How could a small protein grip a surface that was at once oily and highly charged? That was the problem posed by a barstar (barnase inhibitor) domain-containing protein from Ancylobacter. Its site mixed aromatic rings with acidic and basic side chains, and covering a charge costs energy unless a partner replaces the displaced water. All the structures and outcomes here came from computation, and none was checked by experiment.

The target sequence: MGAVCGIEKQRTASMTALIPDWTEVAAFFEPDGRLRDLYVLDAGPDGWQAVIDGLRALDPPAVFEIDGEPGLMPDRIEDVFAVWKRASPSLRWHAGNVVINLHFFRSDDIEFDIDPSDVCEPEDWQALGRFMLWLAGRAQRPVILTPENKPDDILLFCRGAGAAIEVNLTTED

The starting 70-residue minibinder: MREFNPKYMTPKELKYAKIFYAFWEEKGDPNAHLSNEELEEIAEEFGDDDRLVPKTFFYVKKYVLKLAKQ

This is the structural model for those sequences.
């Protein structure tokens, strides 16, 4: 009777060990009238393609929008950027209660934003953290979380696939 | 910026928000659009980072479209 069911399977604690505790990060999500940005810098076309392919396959799937109305996301990233000729493309995904918006502002960087007011309890942070880990693996590049429009002001980062999310404690000193 | 709120905008963001809001007032059509090439040209005119300009355009357009539905 020794090896009971809790011991035999992988524990979700292994995934949560890669995500800092809510108390370590809560201050970053205090509402201040600004968004928080997620970046994959220097992703290139292959990184972009991998990320949008993954977002298309999520459950629930991400919703592609053209000027805020649901639409069909083109298969190729180049064709997604081409939508800008006529309308503003974006993609919206719900990580639990956290609404994550993907934008197509630049072809070299992948930029998401979130409303910090969506991240107000430990479970909200866990959902966002799981997304950050997923994104780092998908893009095979670092993922950073920053204040709005400040990619040099890194608050949180994941170095790549399989890496833990780290808190950047040295920004203001 | 989840919605247009000039209280929390930097001076550069507010500059572009005013330019883009005036664009829709002039056109009188909430579906009027500027392409990414046109937005890049605007950013270059002022020597600015092209990341800020399309983001500001996106959120002002979102606000304009929301108002048009009311």
């Amino acid at each position: 009777m020794g090896a009971v069911c809790g011991i035999e399977k992988q524990r979700t604690a292994s995934m949560t060990a890669l995500i800092p505790d809510w108390t370590e990060v809560a201050a970053f999500f205090e509402p201040d009238g600004r968004l928080r940005d997620l970046y994959v810098l220097d992703a290139g076309p292959d990184g972009w393609q991998a990320v949008i392919d993954g977002l298309r396959a999520l459950d629930p799937p991400a919703v592609f929008e053209i000027d805020g109305e649901p639409g069909l996301m083109p298969d190729r990233i180049e064709d997604v950027f081409a939508v800008w000729k006529r309308a503003s493309p974006s993609l919206r995904w719900h990580a639990g209660n956290v609404v994550i918006n993907l934008h197509f502002f630049r072809s070299d960087d992948i930029e998401f934003d979130i409303d910090p007011s969506d991240v107000c309890e430990p479970e909200d942070w866990q959902a966002l953290g799981r997304f950050m880990l997923w994104l780092a693996g998908r893009a095979q590049r670092p993922v950073i979380l920053t204040p709005e429009n400040k990619p040099d002001d890194i608050l949180l980062f994941c170095r790549g696939a399989g890496a833990a999310i780290e808190v950047n404690l040295t920004t203001e000193d | 910026m989840r919605e247009f709120n000039p209280k929390y905008m930097t001076p550069k963001e507010l500059k572009y928000a005013k330019i883009f809001y005036a664009f829709w007032e002039e056109k009188g059509d909430p579906n009027a659009h500027l392409s990414n090439e046109e937005l890049e040209e605007i950013a270059e005119e002022f020597g600015d980072d092209d990341r800020l300009v399309p983001k500001t355009f996106f959120y002002v357009k979102k606000y304009v479209l929301k108002l048009a539905k009311q």

The binder's third helix lay across the target's strands, while its second helix and the preceding loop sat beside target Trp84. Each trial was compared with the reference, meaning the best design up to that point.

## Trial 1: Lys55

Swapping Lys55 to Met, in the binder's third helix, made predicted affinity fall sharply. The lysine had formed salt bridges with target Asp37 and Glu111, hydrogen-bonded to Asn149 and lain against Phe105. Methionine offered similar length without the charge, which probably left those acids uncompensated. The variant could not be placed reliably on the target, and the starting design remained the reference.

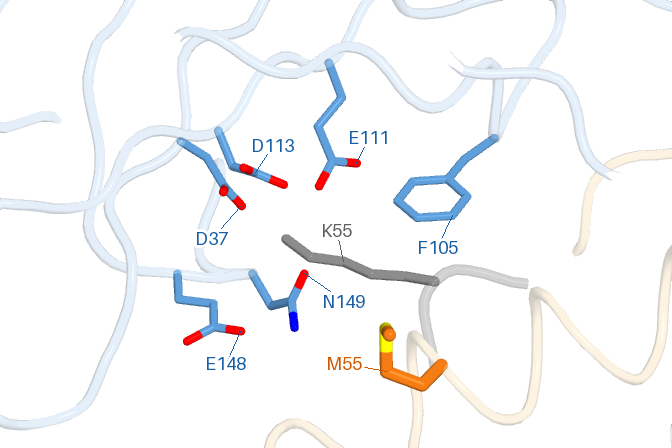
Lys55 to Met near target Asp37, Phe105, Glu111 and Asn149, with the old side chain gray, the new one orange and target residues blue. In every panel, a dashed line is a polar contact in that particular model; some don't hold up in repeat predictions, and the text doesn't count them.

## Trial 2: Phe57

Changing Phe57 to Tyr, in the same helix, was predicted to be tolerated, with no real gain. Either ring rested against target Trp84. The added hydroxyl found no hydrogen-bonding partner on the target, which may explain why it made so little difference. Phenylalanine stayed.

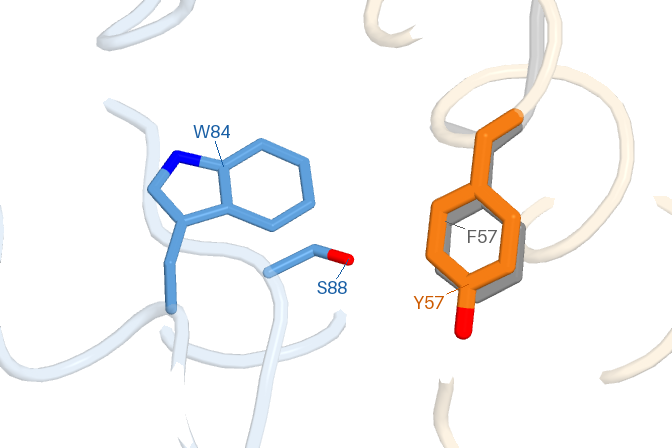
Phe57 to Tyr, with target Trp84 and Ser88.

## Trial 3: Glu13 and Arg51

The pair Glu13 to Asn and Arg51 to Tyr ranked far worse and was dropped. In the binder's first helix, Glu13 had paired with target Arg34 and hydrogen-bonded to Asn149. In the third, Arg51 had formed salt bridges with target Asp109 and Glu111. Both swaps removed a charge that had an opposite partner, but either could have been responsible, and the variant had no dependable pose to inspect.

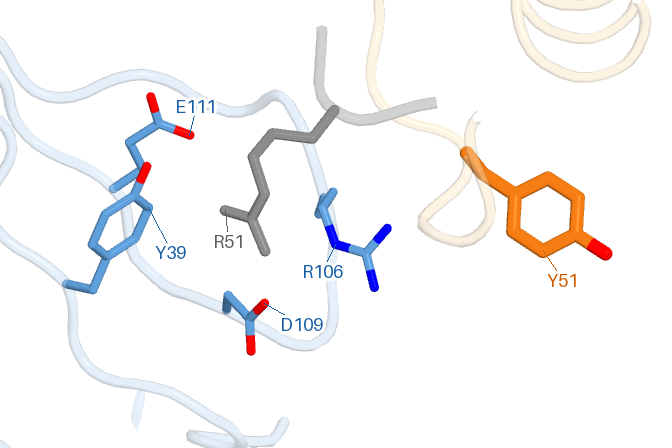
Arg51 to Tyr laid onto the earlier design's pose, with target Tyr39, Arg106, Asp109 and Glu111.

## Trial 4: Leu34 and Asp50

With Leu34 to Phe and Asp50 to Glu, computed binding held steady. Binder loop position 34 only grazed target Trp84 with either side chain. At position 50, the longer acid kept the salt bridge to target Arg106, so the chemistry was conserved. A new contact between binder Met1 and target Asn101 brought no evident benefit, and neither swap was kept.

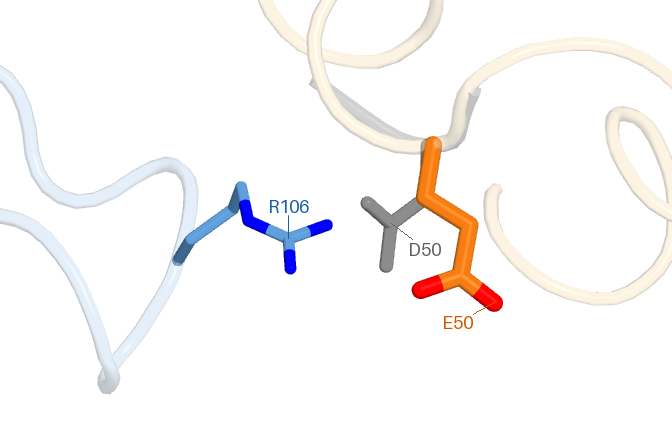
Asp50 to Glu, with target Arg106.

## Trial 5: Arg51

On its own, Arg51 to Leu scored far below the reference and was discarded. Besides reaching target Asp109 and Glu111, the arginine had lain against Tyr39 and the similarly charged Arg106. No trustworthy pose emerged for leucine. I inferred that a long, positive side chain suited this acidic patch despite the nearby repulsion, whereas a short hydrocarbon had nothing to offer the carboxylates.

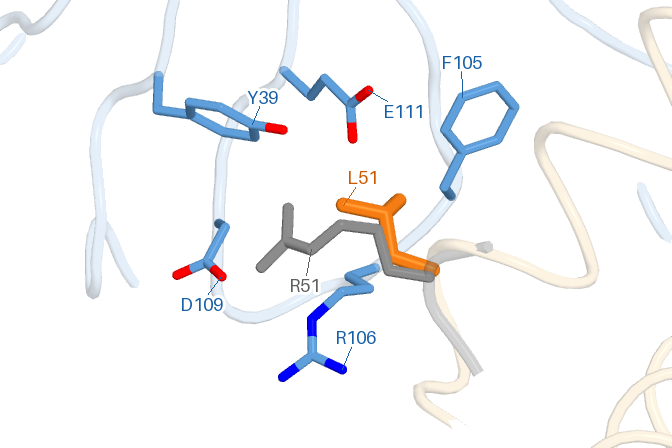
Arg51 to Leu laid onto the earlier design's pose, with target Tyr39, Arg106, Asp109 and Glu111.

## Trial 6: Tyr8 and Leu34

Computed binding went down steeply with the loop swaps Tyr8 to Lys and Leu34 to Ala, so both were left behind. Lysine preserved the backbone hydrogen bond to target Arg34 and the contact with Gly33, but lost Asp32. Alanine, like leucine, hardly reached target Trp84, and binder Lys55 slipped away from target Glu148. These small changes did not explain so large a drop. Positive charge near target Arg34, or poorer packing within the binder, might have contributed.

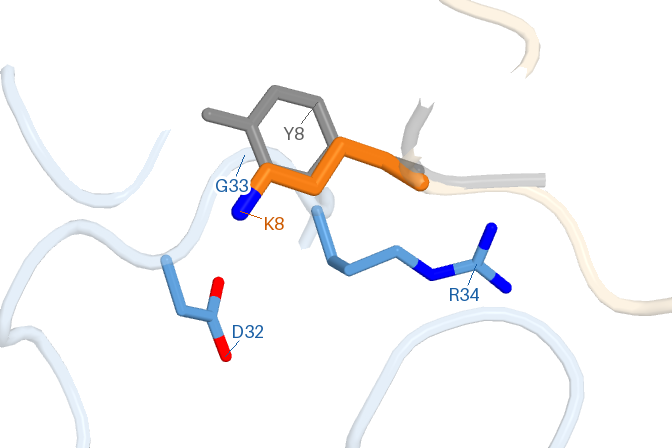
Tyr8 to Lys, with target Asp32, Gly33 and Arg34.

## Trial 7: Pro54

Predicted affinity rose with Pro54 to Lys, in the third helix. Proline had simply rested against target Phe105. Lysine kept that contact and added a hydrogen bond to the Phe105 backbone, something proline could not donate. Next door, binder Lys55 gained a salt bridge with target Asp113 while losing some packing against Asn149. The new bonds plausibly helped, as might removing a proline from a helix. This design became the reference.

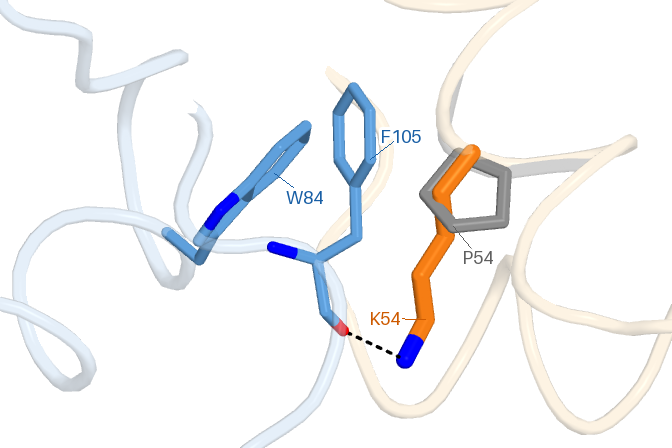
Pro54 to Lys, with target Trp84 and Phe105.

## Trial 8: His33 and Leu65

Together, His33 to Gln and Leu65 to His scored level with the new reference. In the binder's loop, glutamine reproduced histidine's hydrogen bonds to the backbone of target Trp84 and Ala87, and turned a packing contact with Ser88 into a hydrogen bond. Position 65, late in the third helix, touched target Asp67 either way. The amide seemed a fair substitute for the ring, but the pair was not adopted.

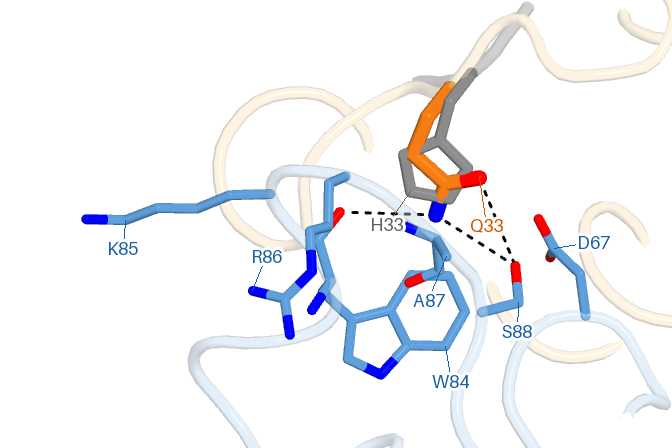
His33 to Gln, with target Trp84, Arg86, Ala87 and Ser88.

## Trial 9: Leu34

Tested alone, Leu34 to Phe left the ranking essentially unchanged. The larger side chain still only skimmed target Trp84, suggesting that this position lay too far out for extra bulk to help. Binder Asn36 picked up a hydrogen bond to the backbone of target Phe105, without apparent reward. Leucine was retained.

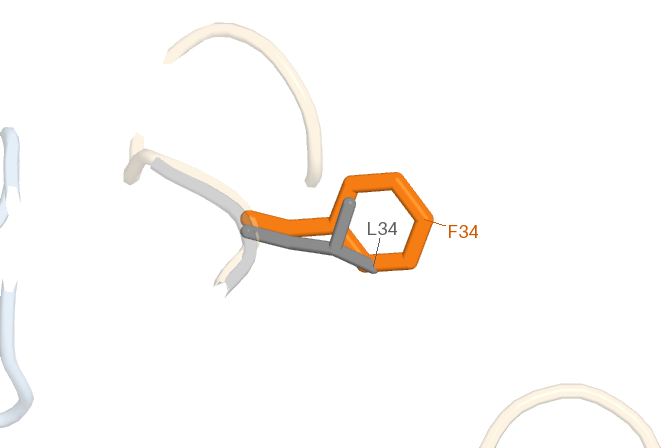
Leu34 to Phe, with no target residue close enough to be drawn.

## Trial 10: Tyr8 and His33

The combination of Tyr8 to Met and His33 to Met ranked worse and was set aside. Met8 kept the backbone bond to target Arg34 but no longer touched Asp32. Met33 still lay along target Trp84, Arg86 and Ala87, yet without histidine's hydrogen bonds. Binder Arg51 also lost hold of target Tyr39 and Glu111. Leaving the target's backbone without a polar partner was a plausible cost, though the swaps could not be separated.

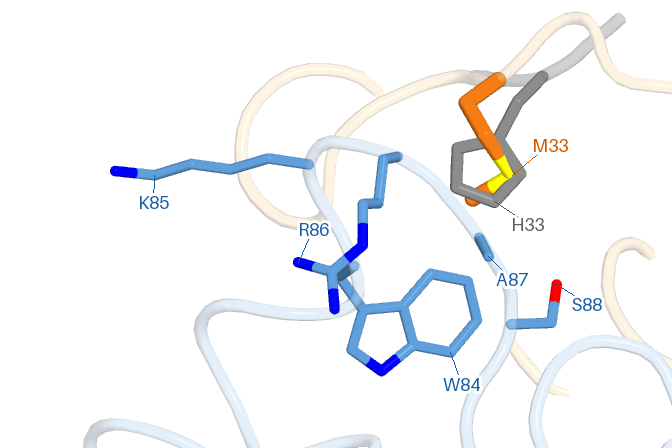
His33 to Met, with target Trp84, Arg86, Ala87 and Ser88.

## Trial 11: Arg51 and Leu65

Introducing Arg51 to Tyr with Leu65 to Tyr was predicted to be severely damaging, and the reference stood. Tyr51 offered target Glu111 a hydrogen bond in place of a salt bridge, while Tyr65 left target Asp67 to bond with Glu69. The salt bridges from binder Asp50 to target Arg106 and from binder Lys55 to target Asp113 also vanished. The result matched the earlier replacements of Arg51, suggesting that a hydroxyl could not stand in for its charge, although Tyr65 might have shared the blame.

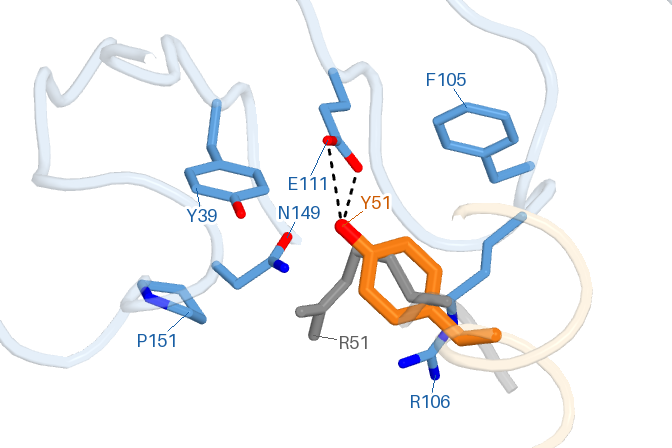
Arg51 to Tyr, with target Tyr39, Phe105, Arg106 and Glu111.

## Trial 12: His33 and Phe58

Predicted affinity fell a long way with His33 to Ile and Phe58 to Ile, and neither went forward. Ile33 could not supply the hydrogen bonds to the backbone of target Trp84 and Ala87. In the third helix, Phe58 had spanned target Ser88, Ser90, His103 and Phe105. The smaller isoleucine touched Trp84 but gave up the serines, and binder Tyr59 lost its hydrogen bond to target His103. Lost polar pairing, lost aromatic coverage or both could have mattered.

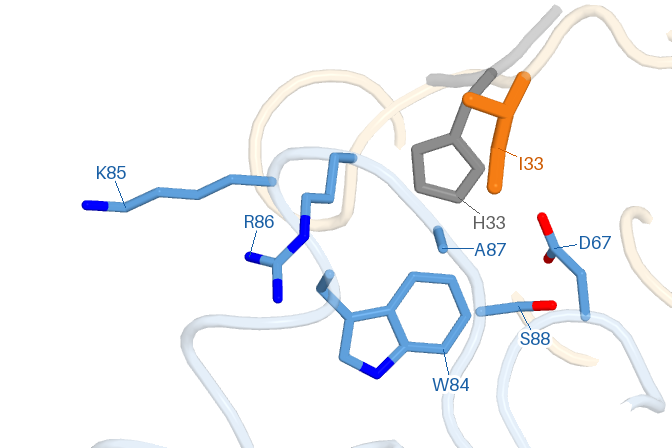
His33 to Ile, with target Trp84, Arg86, Ala87 and Ser88.

## Trial 13: Tyr8

The single swap Tyr8 to Asn ranked about the same as the reference, which kept its tyrosine. Like lysine and methionine before it, asparagine lost target Asp32 while preserving the Gly33 contact and the backbone bond to Arg34. The ring therefore looked dispensable, and losing Asp32 was unlikely by itself to explain trials 6 and 10.

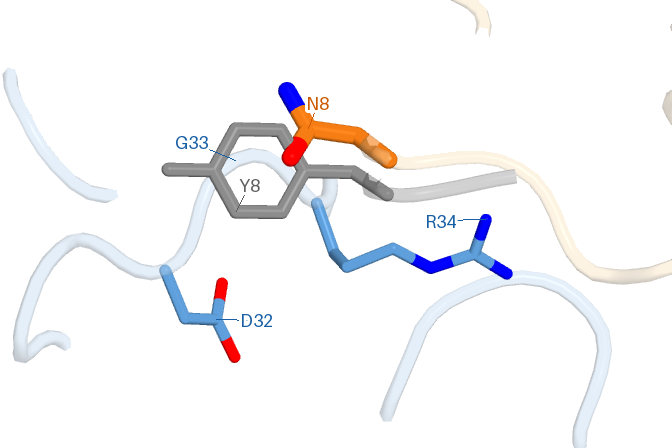
Tyr8 to Asn, with target Asp32, Gly33 and Arg34.

## Trial 14: His33 and Asn36

Computed binding went up when His33 to Gln was combined with Asn36 to Leu. Glutamine again bonded to target Ser88 and the backbone of Trp84 and Ala87. In the second helix, Asn36 had touched only target Trp84, whereas leucine also reached Phe81, putting hydrocarbon against both rings. The gain came even though binder Arg51 lost target Tyr39 and Glu111. Trial 8 made leucine the likelier contributor, but it was never tested alone. Both swaps entered the reference.

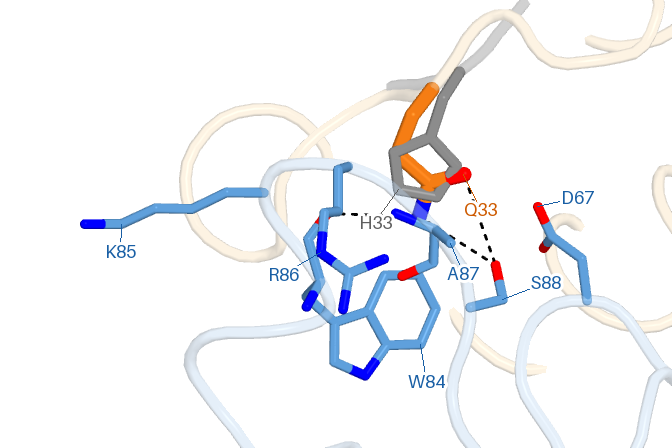
His33 to Gln, with target Trp84, Arg86, Ala87 and Ser88.

## Trial 15: Gln33 and Leu36

A variant carrying Gln33 to Tyr and Leu36 to Val scored far below that reference and was not kept. Tyrosine maintained the bonds to the target's backbone but lost the one to Ser88. The shorter valine no longer reached target Phe81, and binder Leu39 came away from Trp84. Binder Arg51 meanwhile traded target Asp109 for Glu111. Thinner coverage of the aromatic patch was one possible cause, and tyrosine's bulk another.

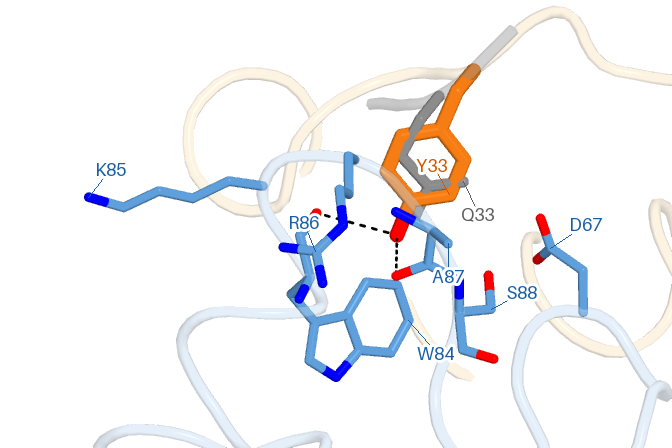
Gln33 to Tyr, with target Trp84, Arg86, Ala87 and Ser88.

## Trial 16: Phe57

Trimming Phe57 to Ala was predicted to be tolerated, and the reference did not change. Phenylalanine had leaned on target Trp84, while alanine made no lasting contact with the target. Together with the tyrosine result, this suggested that the ring contributed little, perhaps because other binder residues already covered Trp84.

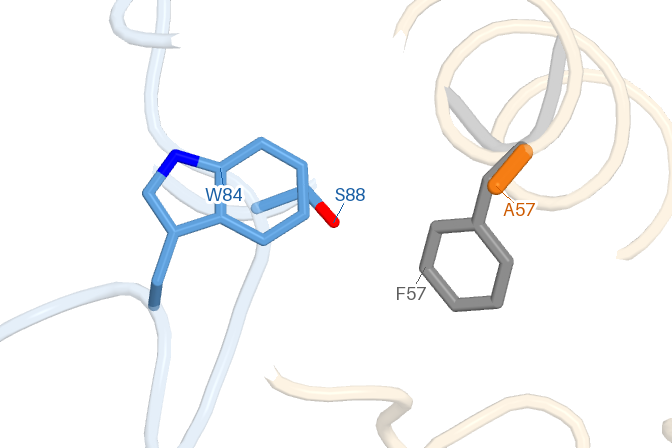
Phe57 to Ala, with target Trp84 and Ser88.

## What the predictions favored

The best design overall came from trial 14 and carried Pro54 to Lys, His33 to Gln and Asn36 to Leu. It ranked better than the start, and its interface was modelled with confidence.

Its sequence: MREFNPKYMTPKELKYAKIFYAFWEEKGDPNAQLSLEELEEIAEEFGDDDRLVKKTFFYVKKYVLKLAKQ

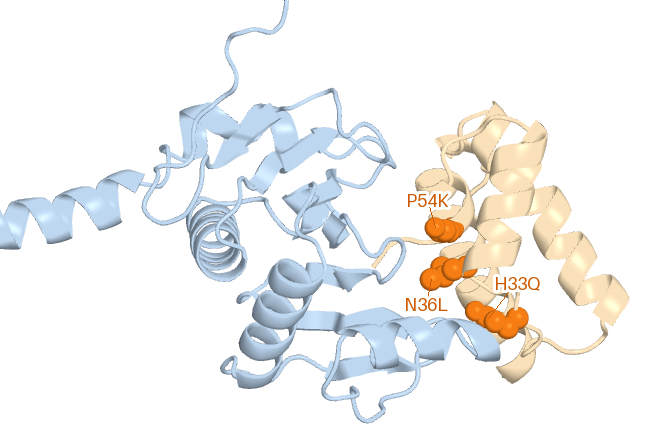
The whole final complex, with the target pale blue, the binder pale orange and side chains that differ from the start as orange spheres.

Above all, the predictions favored long, positive side chains at binder positions 51 and 55, facing target Asp37, Asp109 and Glu111. Lysine also suited position 54, where it bonded to the backbone of target Phe105. Near target Trp84, they favored histidine or glutamine at binder position 33 and, from paired swaps only, leucine at 36 to reach target Phe81.

Binder Phe58 and Tyr59 covered the area around target His103, while binder Glu13 and Asp50 paired with target Arg34 and Arg106, though none of these was tested alone. Binder positions 8, 34 and 57 accepted some changes without gain. The predictions argued against removing the charge at 51 or 55 and, less certainly, against putting a greasy or bulky side chain at 33 or shrinking those at 36 and 58.